Sequence changes in a minibinder against a replication factor A domain protein

The target was the replication factor A C-terminal domain-containing protein of Thalictrum thalictroides.

Target sequence: MAFNNTTPPTKSGTKRTLHQQSITPISEIAPRIAEAIKPFSIVCEATITAVHHDQGFLYDACTGCTKAVSKRGGSYWCYKCKELVDEPDIRLRIQFEIEDETAKQDITVFEEQAKKLLGKSLNDLLDLSAQENGKTLVNEALDQIVGKRLRFYIRISEFNLTNPDSPPTAQKFSEATEKEAKNPKQN

Starting binder sequence: VSDEEELRELVAAADARQRQGMPSKSQLRGFLRFMLNSDNEKLARIARRRFRKYWRRNRRYFDRRLRKQ

Co-folded model of the target and the binder:
Amino acid sequence: MAFNNTTPPTKSGTKRTLHQQSITPISEIAPRIAEAIKPFSIVCEATITAVHHDQGFLYDACTGCTKAVSKRGGSYWCYKCKELVDEPDIRLRIQFEIEDETAKQDITVFEEQAKKLLGKSLNDLLDLSAQENGKTLVNEALDQIVGKRLRFYIRISEFNLTNPDSPPTAQKFSEATEKEAKNPKQN
Amino acid sequence: VSDEEELRELVAAADARQRQGMPSKSQLRGFLRFMLNSDNEKLARIARRRFRKYWRRNRRYFDRRLRKQ
């Protein structure tokens, strides 16, 4: 039995060099989640304003499919494989806040996209954690992404539709369009 | 269950797995969570020390599994 028949497969490698011009203001995300019946994708251009250090940089991953697993008592459940997982893998994940002129939004980024954004692998972050002042070093490494303005390709999943407080995933990102900030604040 | 008792149980579980030669990635995550998030400075320091030892002792074992698995 298929776990999630309504979720479209992730399409990596979209070879559209043309700029997708359907930029969604962040303020429209919550209303669209409230109205949506099916998963959807949006593009936002926004600046990273904070990394959620208390969320760490790891997630528990299914050993069969690498999707995040949920803790169930003394074990874990993979909703894609529909199986219990006793000893999940750990994989790279960061959560951070992005902001445009309309609102703020929490976003999750996984694995290769998180590595690309941070310039550091999971092992690099674990090595930092093990050093003297490791908490400080890790938080500084995570914070170096703050201030970047990017184009985020965001997936609103079935889980997000039923759990609107859950941060959606940016499945990829690219450089933002060269777009002036609306009258940047002066002293 | 208090945070102190939870950390003690995590330490005991990690020690048991180390004796079996089967260190667990979930203990790494557990120690890291306490290290990063505990309001109790003493517990955070204990978790950090255990994380450092556990990661350094077992990193070759974990590195092969993290990369290849």
């Amino acid at each position: 039995m298929a776990f999630n028949n309504t979720t479209p497969p992730t399409k990596s490698g979209t070879k559209r060099t043309l700029h997708q011009q359907s930029i969604t203001p962040i303020s429209e995300i919550a209303p669209r989640i409230a109205e949506a019946i099916k998963p959807f994708s949006i593009v936002c251009e926004a600046t990273i304003t904070a990394v959620h250090h208390d969320q760490g940089f790891l997630y528990d991953a299914c050993t069969g499919c690498t999707k995040a697993v949920s803790k169930r008592g003394g074990s874990y459940w993979c909703y894609k494989c529909k199986e219990l997982v006793d000893e999940p893998d750990i994989r790279l994940r960061i959560q951070f806040e992005i902001e445009d002129e309309t609102a703020k939004q929490d976003i999750t980024v996984f694995e290769e996209q998180a590595k690309k954004l941070l310039g550091k692998s999971l092992n690099d972050l674990l090595d930092l954690s093990a050093q003297e002042n490791g908490k400080t070093l890790v938080n500084e490494a995570l914070d170096q992404i703050v201030g970047k303005r990017l184009r985020f390709y965001i997936r609103i999943s079935e889980f997000n539709l039923t759990n609107p407080d859950s941060p959606p995933t940016a499945q990829k990102f690219s450089e933002a369009t060269e777009k002036e900030a609306k009258n940047p604040k002066q002293n | 269950v208090s945070d102190e008792e939870e950390l003690r149980e995590l330490v005991a579980a990690a020690d048991a797995r180390q004796r079996q030669g089967m260190p667990s990635k979930s203990q790494l995550r557990g120690f890291l969570r306490f290290m990063l998030n505990s309001d109790n400075e003493k517990l955070a320091r204990i978790a950090r020390r255990r994380f450092r030892k556990y990661w350094r002792r077992n990193r070759r074992y974990f590195d092969r599994r993290l990369r290849k698995q």

All structures and outcomes described here were predicted rather than measured, and real binding may differ.

1. For W55Y+L66I, the model indicated improved binding, and this candidate became the parent sequence. On binder helix 3, W55 had packed against target N123 and L126 and hydrogen-bonded to D127. The smaller tyrosine kept that bond and lay against L126 and D127. Binder I66 made no steady contact where leucine had touched target I90, while binder K25 gained a backbone hydrogen bond to target E87. Neither change could be credited separately.

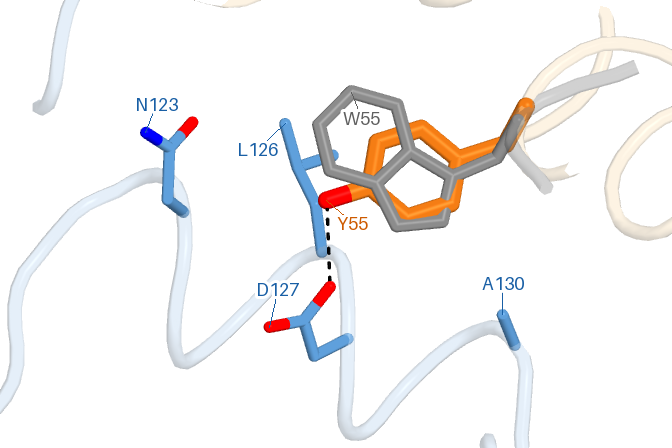
W55Y beside target N123, L126, D127 and A130, with the old side chain in gray, the new one in orange and target residues in blue. The close-ups each come from a single predicted structure, whose polar contacts are dashed; the discussion ignores those that don't recur across predictions.

2. Bearing R29K+Y55R, the binder was predicted to bind much less strongly, and the parent sequence was kept. On binder helix 2, K29 retained the salt bridge to target D60 but exchanged packing on L58 and D60 for I90. Binder R55 formed a salt bridge with target D127 and a hydrogen bond to N123, still touching L126. These polar contacts may not have compensated for losing the flat guanidinium group at 29, the aromatic ring at 55, or both.

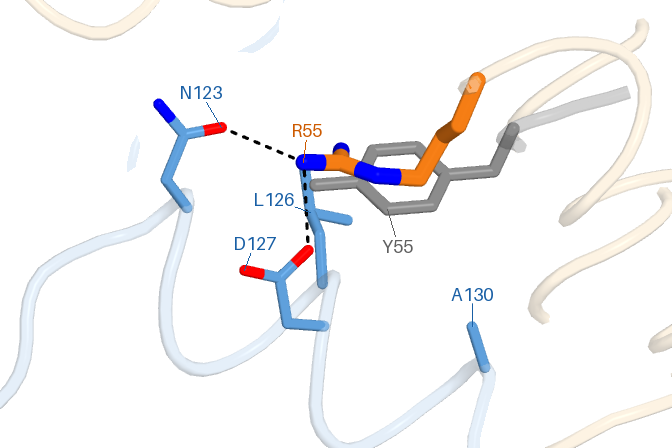
Y55R with target N123, L126, D127 and A130.

3. Carrying K42R+D63K, the binder was expected to bind better than the parent sequence, which it replaced. Both positions lay on binder helix 3, and neither residue at 42 made steady contact. Binder D63 had only grazed target N123, whereas K63 formed a salt bridge with D127. Reversing the charge near an acidic residue was the likeliest explanation, although it was not tested alone and binder R52 lost its salt bridge to target E132.

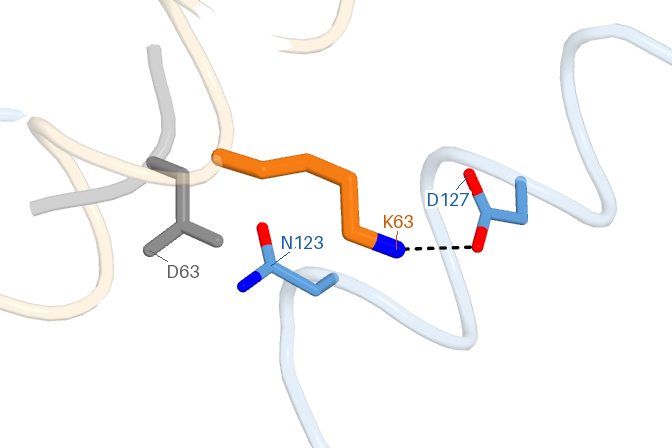
D63K with target N123 and D127.

4. The binding prediction for R48H+Q69M was essentially no change, and the pair was not retained. On binder helix 3, R48 had scarcely reached target E132; histidine packed against it and hydrogen-bonded to the backbone of S129 and Q131. At the binder's C-terminus, methionine gave up most of glutamine's contact with target R91. The effects may have cancelled, or both may have been small.

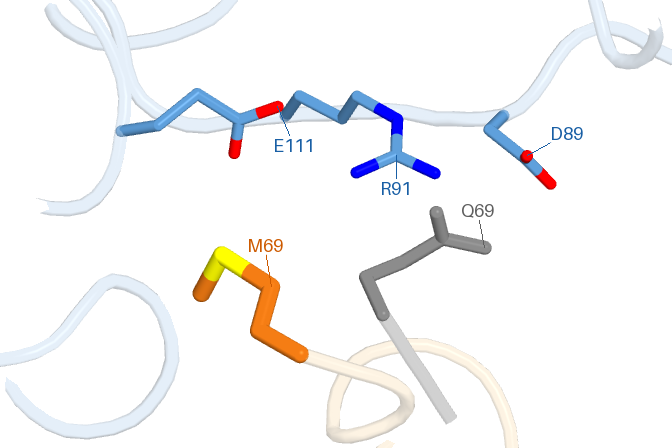
Q69M with target D89, R91 and E111.

5. For the R17H candidate, predicted binding deteriorated, so the parent sequence stood. R17, on binder helix 1, had been only marginally in contact with target E87, and histidine made no steady contact. So small a difference explained little. Arginine had formed a salt bridge with E87 in the starting design, however, so its reach and positive charge may have mattered.

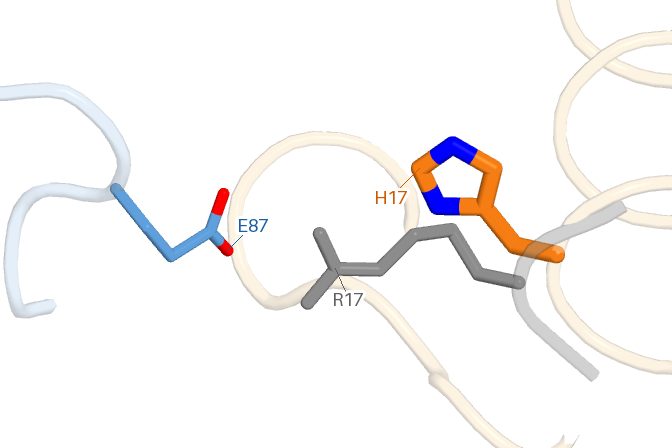
R17H with target E87.

6. When the binder was modified by K25M+M35H, its computed affinity fell sharply, and both changes were discarded. Both lay on binder helix 2. K25 had made a backbone hydrogen bond to target E87, a salt bridge with D89 and packing contact with I90, while binder M35 had rested on target S129. The candidate could not be placed reliably on the target, leaving no new contacts to interpret and neither change singled out.

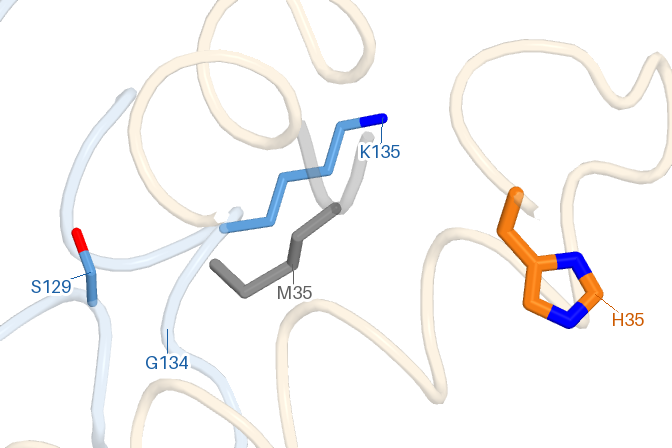
M35H with target S129, G134 and K135, the candidate being superimposed on the earlier design's pose.

7. The model indicated severely impaired binding for F51W, which was not adopted. F51, on binder helix 3, had packed against L126, S129 and A130 of a target helix. Tryptophan kept L126 and A130 but lost S129, and binder S24, S26 and L32 lost contacts with target E87, P88 and F57, respectively. The larger ring probably fitted this surface poorly and disturbed the seating of neighbouring helix 2.

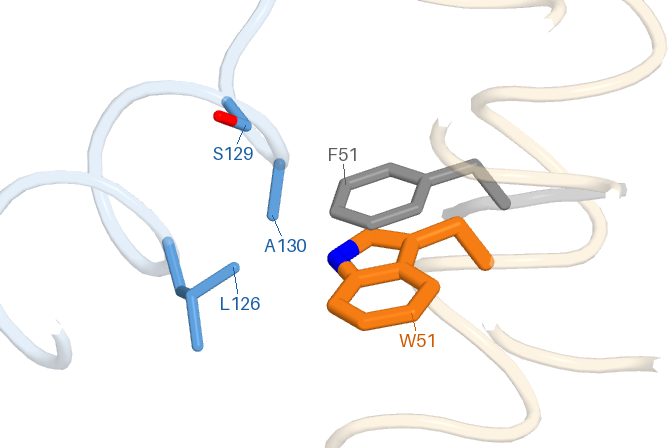
F51W with target L126, S129 and A130.

8. With K25R+M35H, the binder was expected to bind far less strongly, and the parent sequence again remained. Arginine preserved the positive charge with which binder K25 had engaged target D89, yet no reliable binding arrangement emerged. Suspicion fell on the change shared with candidate 6, in which a flexible methionine beside target S129 became a rigid, polar ring, but K25R could also have been harmful.

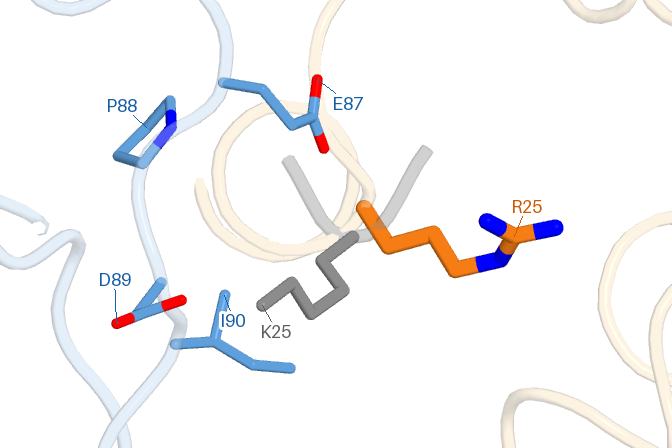
K25R with target E87, P88, D89 and I90, the candidate being overlaid on the earlier design's pose.

9. Carrying K63P, the binder was predicted to bind much worse than the parent sequence, and the change was dropped. The salt bridge to target D127 disappeared, and proline only brushed I90, L122 and N123. The binder shifted, its R56 losing a hydrogen bond to the backbone of target A130 and its I66 losing a contact it had by then made with I90. Proline lacks a backbone amide hydrogen, so it probably distorted helix 3 as well as removing a charge.

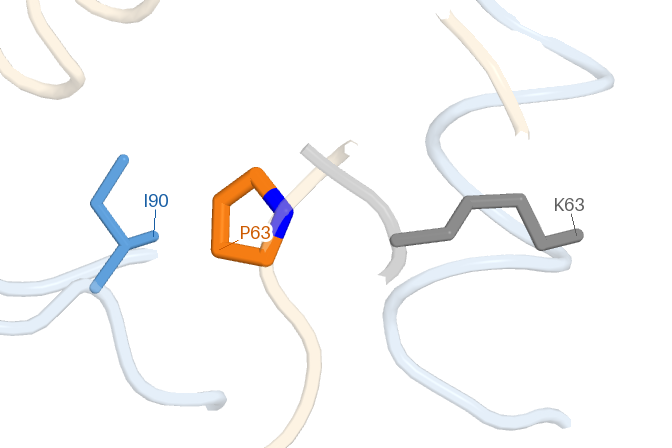
K63P with target I90, the old binder being superimposed on the new pose.

10. The binding prediction for K25R alone was a large loss, and it was not carried forward. Arginine kept lysine's interactions with target E87, D89 and I90 and even added a salt bridge to E87. However, binder S26 lost its packing on target P88, and binder Y55 its packing on D127. The bulkier side chain may have prevented close seating. Because this candidate still had a defined position, M35H appeared to have contributed to the loss of one in candidate 8.

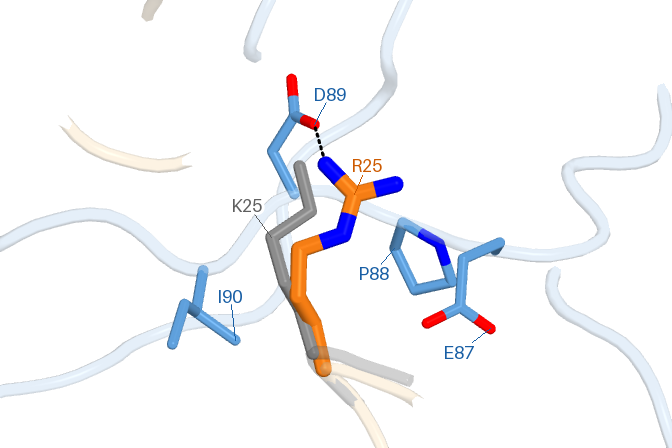
K25R with target E87, P88, D89 and I90.

11. For the L36F candidate, predicted binding improved, and it became the parent sequence. On binder helix 2, phenylalanine preserved leucine's backbone hydrogen bond and packing with target K135 and extended to V138. The ring probably covered more of the nonpolar surface offered by the valine and the lysine's aliphatic stem. Among other adjustments, binder M35 moved from target S129 to K135, and binder R52 regained its salt bridge with target E132.

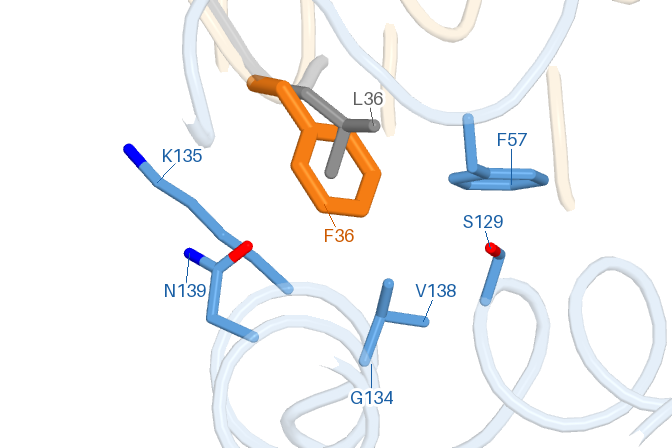
L36F with target F57, S129, G134, K135, V138 and N139.

12. With the change Y55F, the binder's computed affinity fell, and tyrosine was retained. In the parent sequence, binder Y55 packed against target L126, D127 and A130 and hydrogen-bonded to D127. Phenylalanine kept only the L126 contact. Since the two residues differ by one hydroxyl group, its bond to D127 probably both contributed directly and held the ring against the target helix.

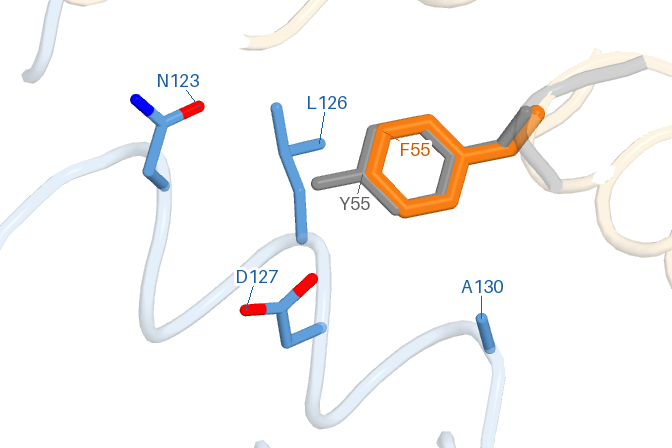
Y55F with target N123, L126, D127 and A130.

13. The model indicated impaired binding for N37Y, and the parent sequence was kept. N37, on binder helix 2, had hydrogen-bonded to the backbone of target D54. Tyrosine packed against D54 and bonded to the backbone of H53 instead. The short amide was presumably the better geometric match for this stretch of backbone.

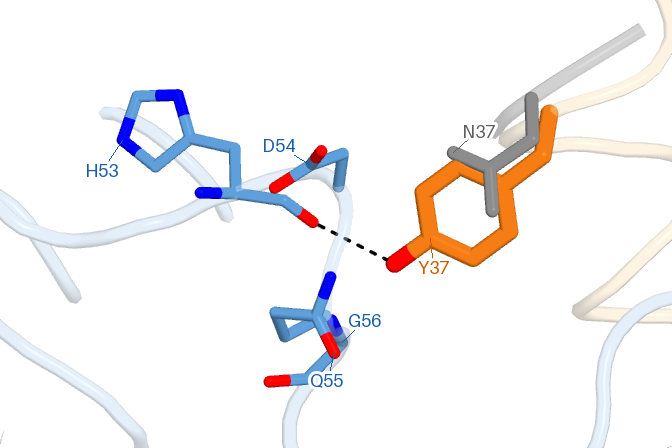
N37Y with target H53, D54, Q55 and G56.

14. Bearing K25G+R48K, the binder was predicted to bind more strongly and became the parent sequence. Binder G25 lost the contacts with target D89 and I90 but kept the backbone hydrogen bond to E87. Binder K48, replacing an arginine without steady contact, formed a salt bridge with target E132 and a hydrogen bond to its backbone. Binder S26 and R29 gained hydrogen bonds to target D60 and the L58 backbone, respectively, and binder L28 reached target L126. Removing bulk at 25 may have let helix 2 settle closer, consistent with candidate 10, but the two changes were not separated.

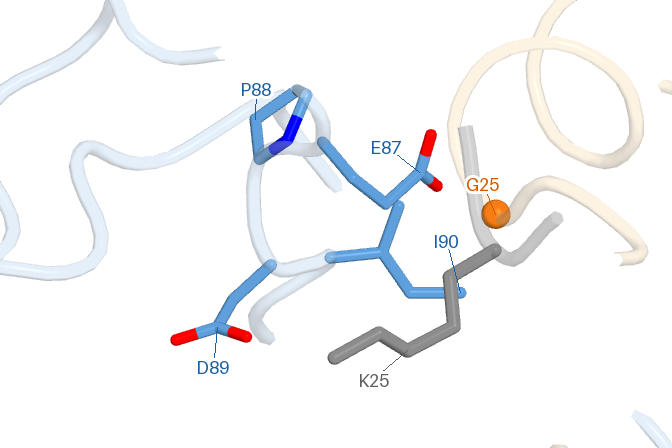
K25G with target E87, P88, D89 and I90.

15. Carrying S26L+R29V, the binder was expected to bind far worse than the parent sequence, and both changes were rejected. Binder S26 had hydrogen-bonded to target D60 and touched Y76. Binder R29, although near the like-charged target R93, had lain along strand residues L58, Y59 and D60, bonding to the L58 backbone and forming a salt bridge with D60. No dependable complex was obtained, plausibly because two nonpolar side chains left D60 without either polar partner.

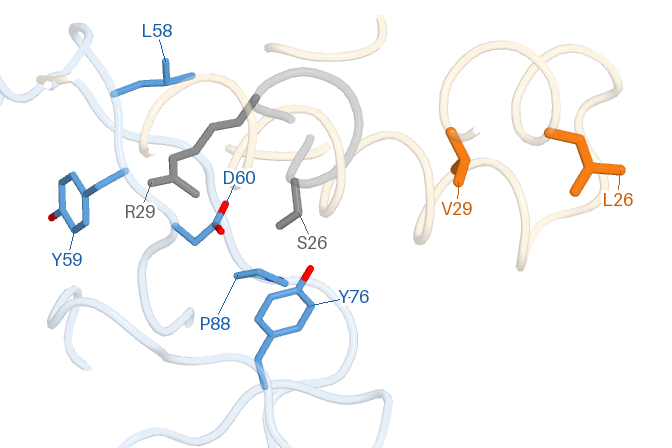
S26L and R29V with target L58, Y59, D60, Y76 and P88, the candidate being overlaid on the earlier design's pose.

The best design overall was candidate 14, which combined K25G+L36F+K42R+R48K+W55Y+D63K+L66I. It had a confidently modelled interface and was predicted to bind far better than the starting binder.

Final binder sequence: VSDEEELRELVAAADARQRQGMPSGSQLRGFLRFMFNSDNERLARIAKRRFRKYYRRNRRYFKRRIRKQ

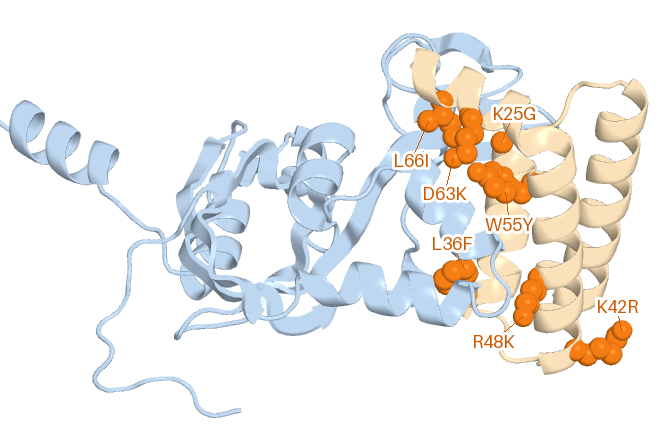
The final complex, with the target in pale blue, the binder in pale orange and side chains that differ from the start as orange spheres.

Taken together, the predictions favored an interface carried by binder helices 2 and 3. Against the target helix bearing L126 to A130, they preferred phenylalanine at binder position 51 and tyrosine at 55, whose hydroxyl engaged target D127. Positive side chains complemented the acidic residues there: binder R59 and K63 at target D127, and binder K48 and R52 at target E132.

On binder helix 2, the favored design placed phenylalanine at 36 against target K135 and V138, methionine at 35 beside it, and a short amide at 37 against the target D54 backbone. Target D60 was served by a small hydroxyl at binder 26 and arginine at 29. Glycine at binder 25 kept the backbone bond to target E87, which binder R17 also engaged. The support for G25, S26, R29, K48 and K63 came largely from paired changes and was less certain.

The predictions disfavored larger side chains at binder positions 25, 37 and 51, loss of the hydroxyl at 55, histidine at 17 and probably 35, proline within helix 3, and nonpolar replacement of both partners of target D60. An added salt bridge did not ensure better predicted binding, and appeared useful only when the surrounding fit was preserved.